Mutations at an Antibody Interface: Working Through Designs Against a Bacterial MIP18 Family-Like Protein

The target is a MIP18 family-like domain-containing protein from bacteria, and the sequence shown may be one domain of it. Proteins of this family are generally linked to the assembly of iron-sulfur clusters. The binder is an antibody Fv, a heavy variable domain (H:) paired with a light one (L:).

Target sequence: MTLKERIEDALRGVIDPGTKLDIMRMKLVRDILIDQDGGVNLTFRPASPVCPMAFKLCYDIKTAVQQVEGVKGVEVKVAGYDRADELMEVLKQAGNQ

Starting design, heavy then light chain: VH: QVQLVQSGAEVKKPGSSVKVSCKASGGSSSVQLWSWVRQAPGQGLEWMGWIIASFFIENYAQKFQGRVIITADESSNTAYMELNSLKSEDTAVYYCAKAAYEEGPDGKEKTLVLAAIWGQGTMVTVSS VL: DIVLTQTPLSLPVSLGDQASISCRSSQSLLNSDGNNYLHWYLQKPGQSPKLLIYKASNRFSGVPDRFSGSGSGTDFTLKISRVEAEDLGVYFCSQYDLLQPTTFGAGTKLELK

Residues are numbered sequentially along each chain shown, not by an antibody scheme. Residues without a prefix belong to the target.

The site combines helical and loop surface. One helical stretch offers Met53, Phe55, Lys56, Tyr59 and Lys62, a mix of greasy, aromatic and positively charged groups. Another offers Glu86, Glu89, Val90 and Leu91, with Arg83 nearby. The chain then runs into a loop, Lys92 to Gln97. In the starting design, the heavy chain covers mostly Phe55, Tyr59, Glu89 and Val90, while the light chain covers Tyr59, Lys62 and the loop.

Both the structures and the binding outcomes here are computed; nothing has been measured. Each design is compared with the running best, and a mutation is carried forward only if its design replaces that running best. Try to guess each outcome before reading the result.

1. What happens when a small polar residue in CDR-H2 becomes long and positive, H:S54K?
Result: the design is less likely to bind, by the model, and the running best stays as it was. H:Ser54 makes no steady contact with the target. H:Lys54 comes close to Arg83, another positive residue, and gains no partner of its own. Repulsion between like charges is a plausible reason for the drop.

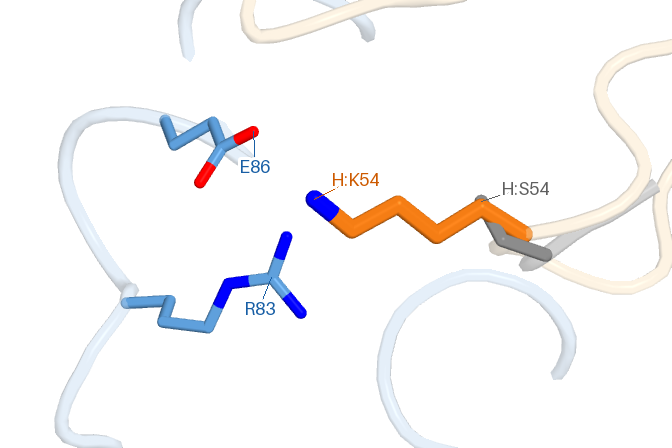
Close-up of H:S54K near target Arg83 and Glu86, with the old side chain in gray, the new one in orange and the target's residues in blue. In every panel, a dashed line is a polar contact in that particular model; the discussion ignores those that don't recur across predictions.

2. What do two light-chain mutations do together, L:L30S in CDR-L1 and L:L99F in CDR-L3?
Result: computed binding goes up, and this design becomes the running best. L:Ser30, like the leucine before it, only grazes the loop. L:Leu99 touches Tyr59, Lys62, Thr63, Gln66, Ala94 and Gly95; L:Phe99 keeps Tyr59, Lys62 and Gln66. An aromatic ring may suit the Tyr59 surface, but the contact list is shorter and the pair is tested together, so neither mutation can be credited alone.

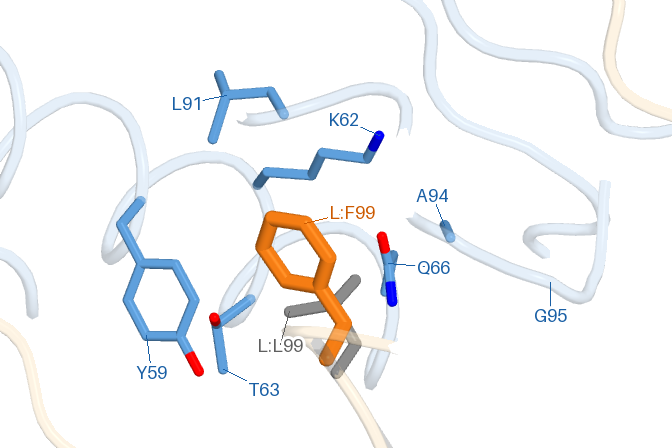
Close-up of L:L99F with target residues Tyr59, Lys62, Thr63, Gln66, Leu91, Ala94 and Gly95.

3. Can an aromatic residue in CDR-H2 give way to a charged one, H:F55R?
Result: the mutation is predicted to be beneficial, and the design is the new running best. H:Phe55 rests against the target's own Phe55, and H:Arg55 keeps that contact. It also sits near Arg83, a like charge that might be expected to hurt. Unlike H:Lys54 in the first design, though, this residue holds a hydrophobic contact, which may offset the repulsion.

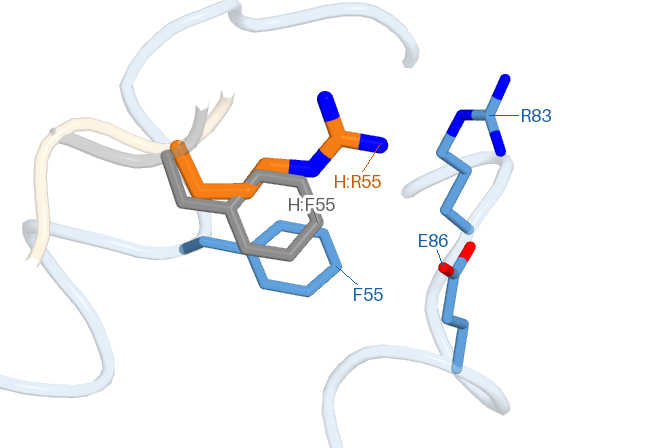
Close-up of H:F55R with target residues Phe55, Arg83 and Glu86.

4. What follows from reshaping one greasy side chain in CDR-H2 and adding a small polar one in CDR-H3, H:I57L with H:G104T?
Result: by the model this design is more likely to bind, so it takes over as the running best. H:Leu57 touches the same three residues as H:Ile57 did: Phe55, Lys56 and Tyr59. Position 104 has no steady contact before or after. The contacts don't explain the gain, and the two mutations are not separated.

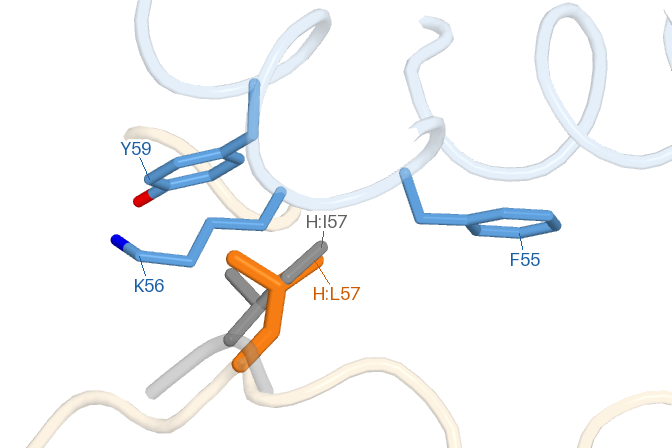
Close-up of H:I57L with target residues Phe55, Lys56 and Tyr59.

5. How does the light chain take two tyrosine replacements, L:Y37N in CDR-L1 and L:Y96M in CDR-L3?
Result: computed binding goes down by a large margin, and the running best is unchanged. L:Tyr37 lies against Lys92 and Ala94, whereas L:Asn37 only brushes Gln93, Ala94 and Gly95. L:Tyr96 has no steady contact, and L:Met96 merely grazes Gln93. Loss of the broad tyrosine ring may contribute, but this design cannot divide the blame.

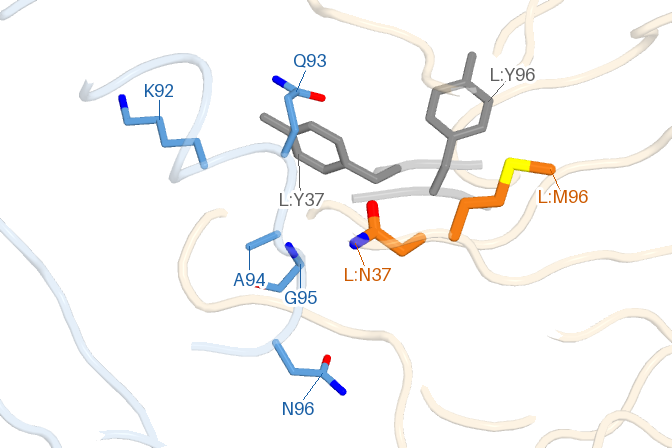
Close-up of L:Y37N and L:Y96M with target residues Lys92, Gln93, Ala94, Gly95 and Asn96.

6. What does L:Y37N do by itself?
Result: it is predicted to be deleterious, though less severely than the previous pair, and it is not carried forward. Firm contact with Lys92 and Ala94 shrinks to a light touch on Ala94 and Gly95. L:Phe99 picks up Ala94, apparently without making up the difference. Asparagine is smaller than tyrosine and has no ring, so it probably covers this loop less well.

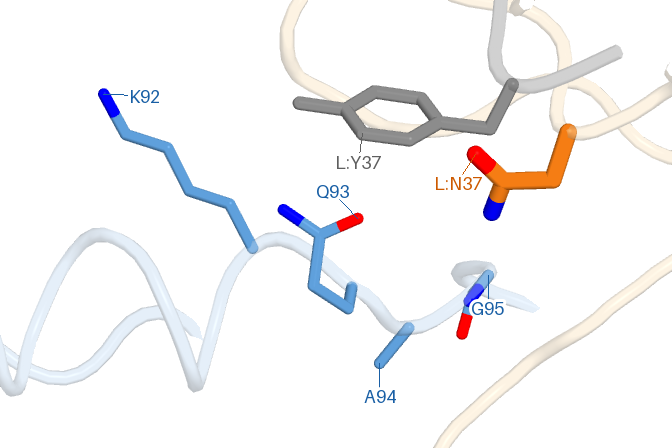
Close-up of L:Y37N with target residues Lys92, Gln93, Ala94 and Gly95.

7. What if the aromatic residue in CDR-L3 becomes a short acid, L:F99D?
Result: the design is much less likely to bind, by the model, and the running best stays in place. L:Phe99 packs against Tyr59, Lys62 and Leu91. The model cannot place L:Asp99 with confidence. A small, charged side chain is a poor substitute for a ring on a partly greasy surface, which probably accounts for much of the loss.

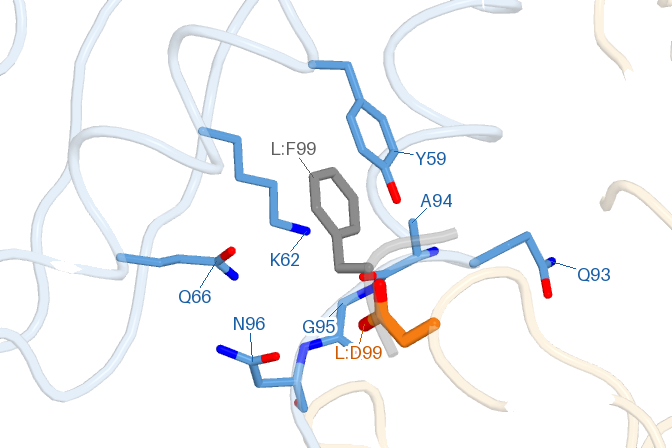
Close-up of L:F99D with target residues Tyr59, Lys62, Gln66, Gln93, Ala94, Gly95 and Asn96.

8. Does the outcome for L:Y37N change when L:Q100R, in CDR-L3, accompanies it?
Result: computed binding still goes down, and the running best holds. L:Asn37 again only skims the loop, at Gln93, Ala94 and Gly95. L:Gln100 has no steady contact, and L:Arg100 adds just a faint one with Gln97. The new arginine brings no firm contact that could replace those of L:Tyr37.

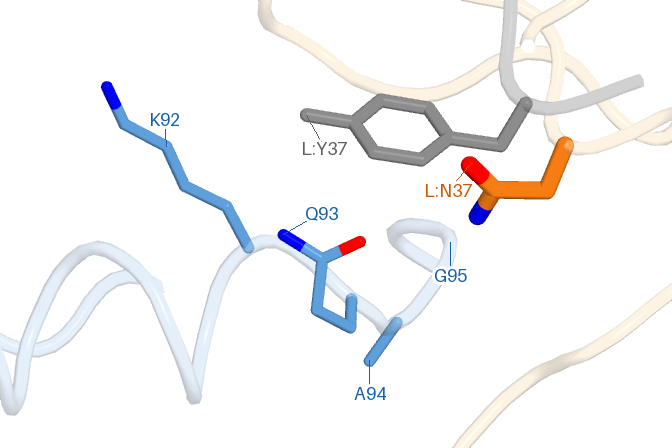
Close-up of L:Y37N with target residues Lys92, Gln93, Ala94 and Gly95.

9. And when L:Y37N is joined by a mutation in CDR-H3, H:L114T?
Result: the pair is predicted to be strongly deleterious, so neither mutation is kept. Here the side chain of L:Asn37 does hydrogen-bond to the backbone of Ala94, yet the contact with Lys92 is gone. H:Leu114 has no steady contact in the running best, and H:Thr114 only grazes Gln93. One hydrogen bond seems not to replace the tyrosine's packing; the share owed to H:L114T is unknown.

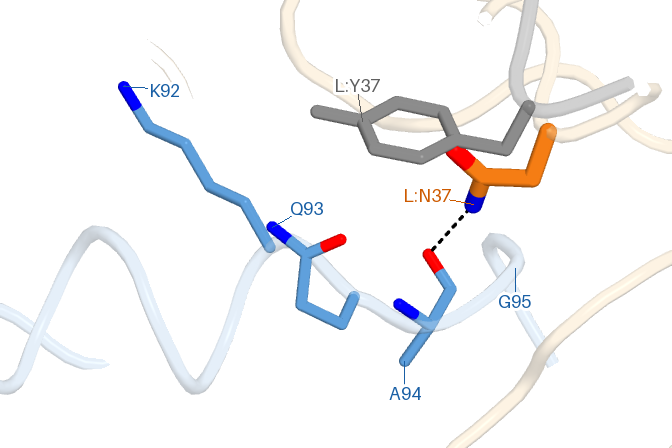
Close-up of L:Y37N with target residues Lys92, Gln93, Ala94 and Gly95.

10. Is there room for a ring in CDR-H2, with H:L57F tried alongside L:L29I in CDR-L1?
Result: the model makes this design far less likely to bind, and the running best remains. H:Leu57 touches Phe55, Lys56 and Tyr59, but H:Phe57 keeps only Tyr59. H:Trp50 also loses its contact with Tyr59. L:Ile29, like L:Leu29, just grazes the loop. The bulkier ring may fit poorly here, though the two mutations are not tested apart.

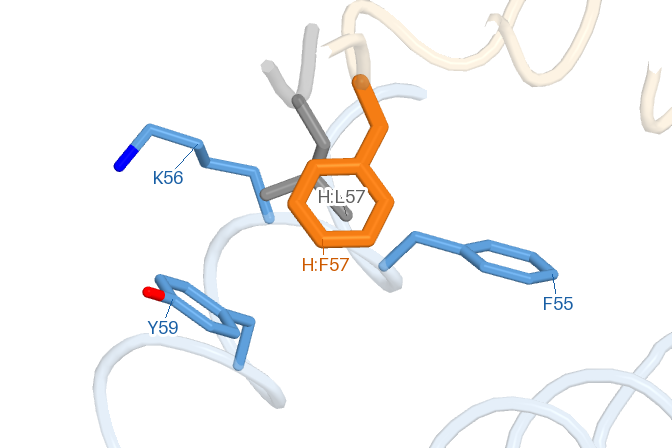
Close-up of H:L57F with target residues Phe55, Lys56 and Tyr59.

11. What happens when two leucines in the CDR3 loops change at once, H:L112K and L:L98F?
Result: computed binding falls sharply, and the running best is kept. H:Leu112 packs on Glu89 and Val90 and hydrogen-bonds to Glu89 through its backbone. L:Leu98 packs on Val90, and its backbone hydrogen-bonds to Tyr59. Neither replacement can be placed with confidence. Lysine's charge and phenylalanine's bulk may both suit the Val90 surface badly, but the pair hides which matters more.

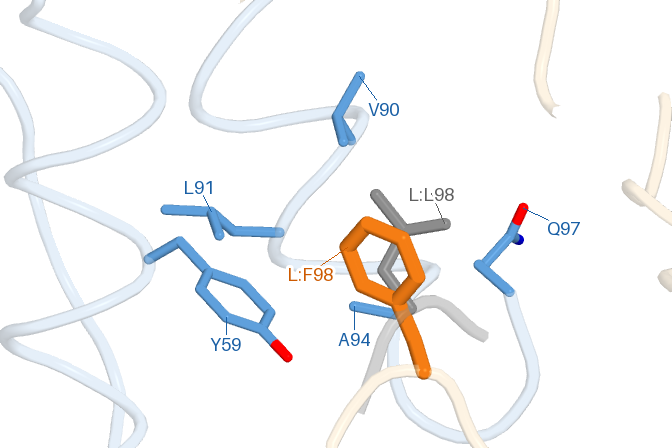
Close-up of L:L98F with target residues Tyr59, Val90, Leu91, Ala94 and Gln97.

12. What is the effect of removing two acids, H:E109T in CDR-H3 and L:D97N in CDR-L3?
Result: the pair is predicted to be neutral, and the running best is not replaced. H:109 has no steady contact with either residue. L:Asp97 only grazes Gln93 and Ala94, while L:Asn97 settles against Ala94. Asparagine is close to aspartate in size, so a small effect is unsurprising.

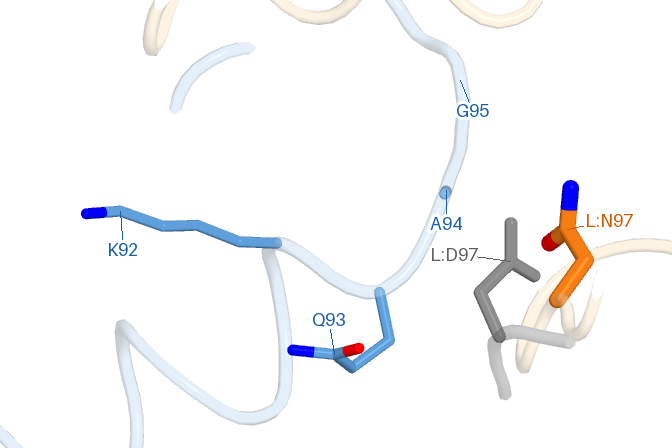
Close-up of L:D97N with target residues Lys92, Gln93, Ala94 and Gly95.

13. Does lengthening an acid in CDR-L1 matter, L:D33E?
Result: computed binding is about level, so the running best stays. L:Asp33 forms a salt bridge with Lys92, and L:Glu33 forms it too. The longer acid also approaches Glu75, a like charge. Keeping the negative charge opposite Lys92 probably explains why little changes.

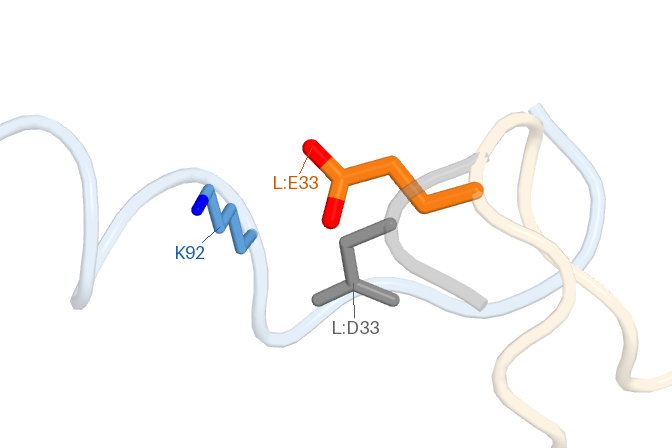
Close-up of L:D33E with target residue Lys92.

14. What if L:D97N is paired instead with H:E102Q, in CDR-H3?
Result: again there is no clear change in predicted binding, and the running best carries on. L:Asn97 rests on Ala94 as before. Position H:102 has no steady contact with either side chain. Swapping these acids for uncharged relatives of similar size appears to disturb little.

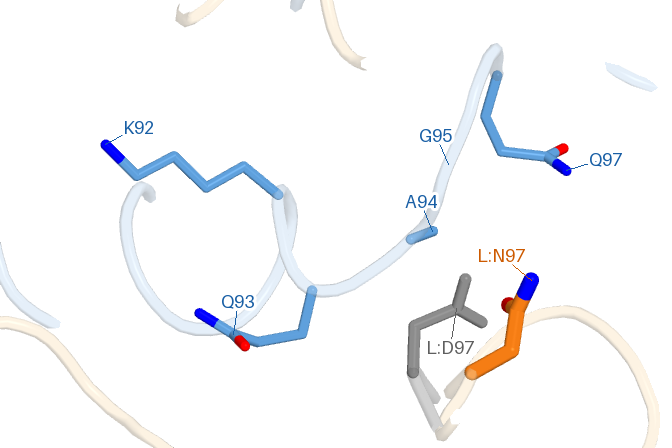
Close-up of L:D97N with target residues Lys92, Gln93, Ala94, Gly95 and Gln97.

15. Can a greasy residue in CDR-L3 be trimmed, L:L98V?
Result: the mutation is predicted to be neutral and is not carried forward. L:Leu98 packs on Val90, whereas L:Val98 packs on Gln93 and adds a backbone-to-backbone hydrogen bond there. The backbone hydrogen bond to Tyr59 survives. Valine is smaller but still hydrophobic, which may be why the change is tolerated.

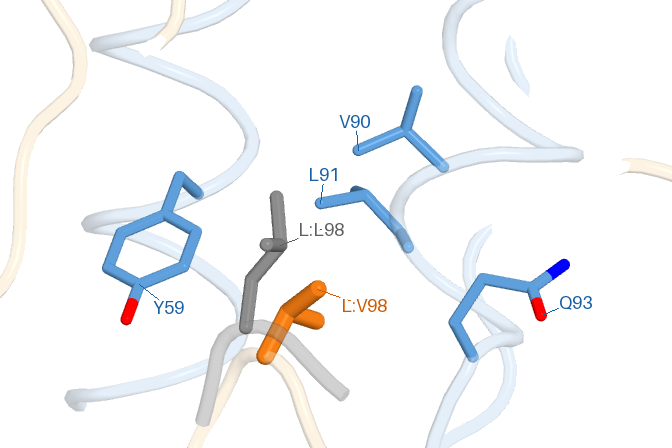
Close-up of L:L98V with target residues Tyr59, Val90, Leu91 and Gln93.

16. What does a new negative charge in CDR-L1 do, L:S32D?
Result: this design is less likely to bind, by the model, and the running best is unaltered. L:Ser32 only grazes Gln97. L:Asp32 loses that touch and comes near Glu75. Repulsion between the two acids is a likely reason, since, unlike L:Glu33, this residue has no salt bridge to compensate.

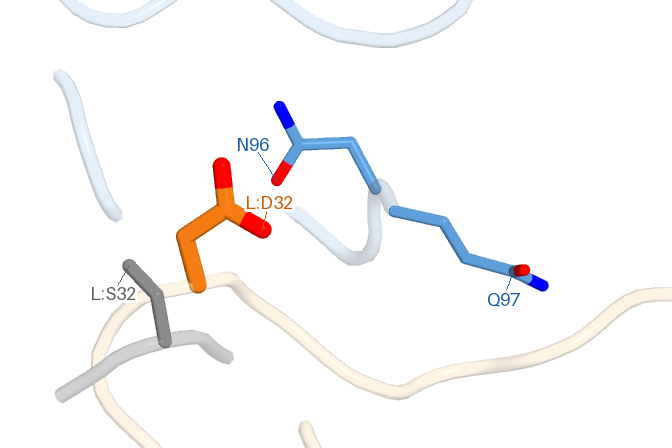
Close-up of L:S32D with target residues Asn96 and Gln97.

17. How does H:S54K fare in the current running best, together with L:S30V in CDR-L1?
Result: predicted binding is essentially unchanged, and the running best stands. This time H:Lys54 makes no steady contact and is not seen close to Arg83, which may be why the earlier penalty is absent. L:Val30 grazes Asn96, much as L:Ser30 did. The backbone hydrogen bond from H:Val31 to Glu86 is lost without a visible cost.

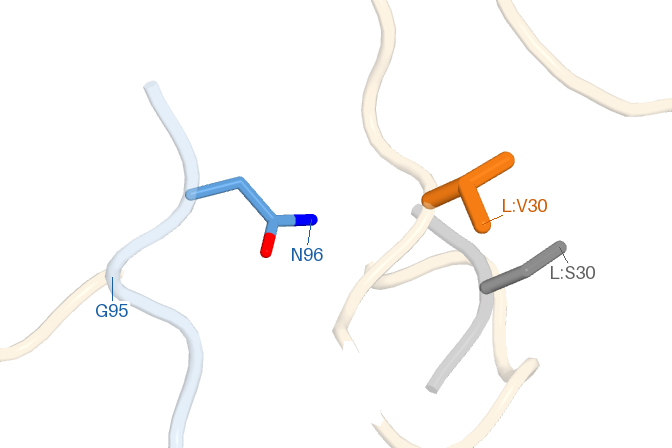
Close-up of L:S30V with target residues Gly95 and Asn96.

18. Would a plain hydrophobic residue serve in CDR-H2, H:R55L?
Result: the mutation is predicted to be strongly deleterious, and the running best is retained. H:Leu55 still packs on Phe55 and even escapes the like charge of Arg83. Contacts elsewhere suffer, however: H:Val31 loses its hydrogen bond to Glu86, and H:Thr111 loses its own to Glu89. Arginine's polar, charged end may suit this spot better than a purely greasy side chain, though the direct contacts don't show how.

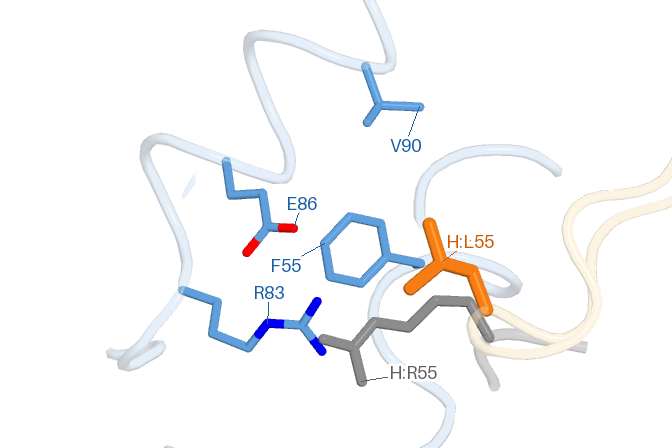
Close-up of H:R55L with target residues Phe55, Arg83, Glu86 and Val90.

The overall best is the design from trial 4, which carries H:F55R, H:I57L, H:G104T, L:L30S and L:L99F. It is predicted to bind far better than the starting design.

Best design, heavy then light chain: VH: QVQLVQSGAEVKKPGSSVKVSCKASGGSSSVQLWSWVRQAPGQGLEWMGWIIASRFLENYAQKFQGRVIITADESSNTAYMELNSLKSEDTAVYYCAKAAYEETPDGKEKTLVLAAIWGQGTMVTVSS VL: DIVLTQTPLSLPVSLGDQASISCRSSQSLSNSDGNNYLHWYLQKPGQSPKLLIYKASNRFSGVPDRFSGSGSGTDFTLKISRVEAEDLGVYFCSQYDLFQPTTFGAGTKLELK

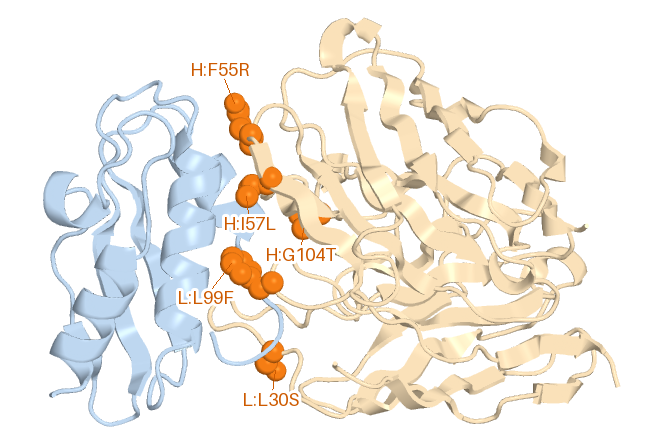
The whole final complex, with the target in pale blue, the binder in pale orange and the side chains that differ from the start shown as orange spheres.

What does this target want from a binder? On the heavy chain, the predictions favor arginine at H:55, ahead of both phenylalanine and leucine. They favor leucine at H:57, against Phe55, Lys56 and Tyr59, though each change there came with a second mutation. Leucine at H:112 covers Glu89 and Val90; lysine did badly there, but only in a pair.

On the light chain, L:99 calls for a hydrophobic side chain over Tyr59, Lys62 and Leu91. Aspartate fares very poorly, while the preference for phenylalanine over leucine rests on a paired test. L:37 favors tyrosine against Lys92 and Ala94, since asparagine lowers predicted binding alone and in every pair tried. L:33 wants an acid facing Lys92, and either length serves. L:98 accepts leucine or valine; phenylalanine there is doubtful, having been tried only beside H:L112K.

What should be avoided is charge without a partner: a positive side chain drawn near Arg83, or a negative one near Glu75, unless another contact compensates. Positions that touch the target lightly or not at all, such as L:97, H:102 and H:109, tolerate the paired changes tried and seem to offer little to gain.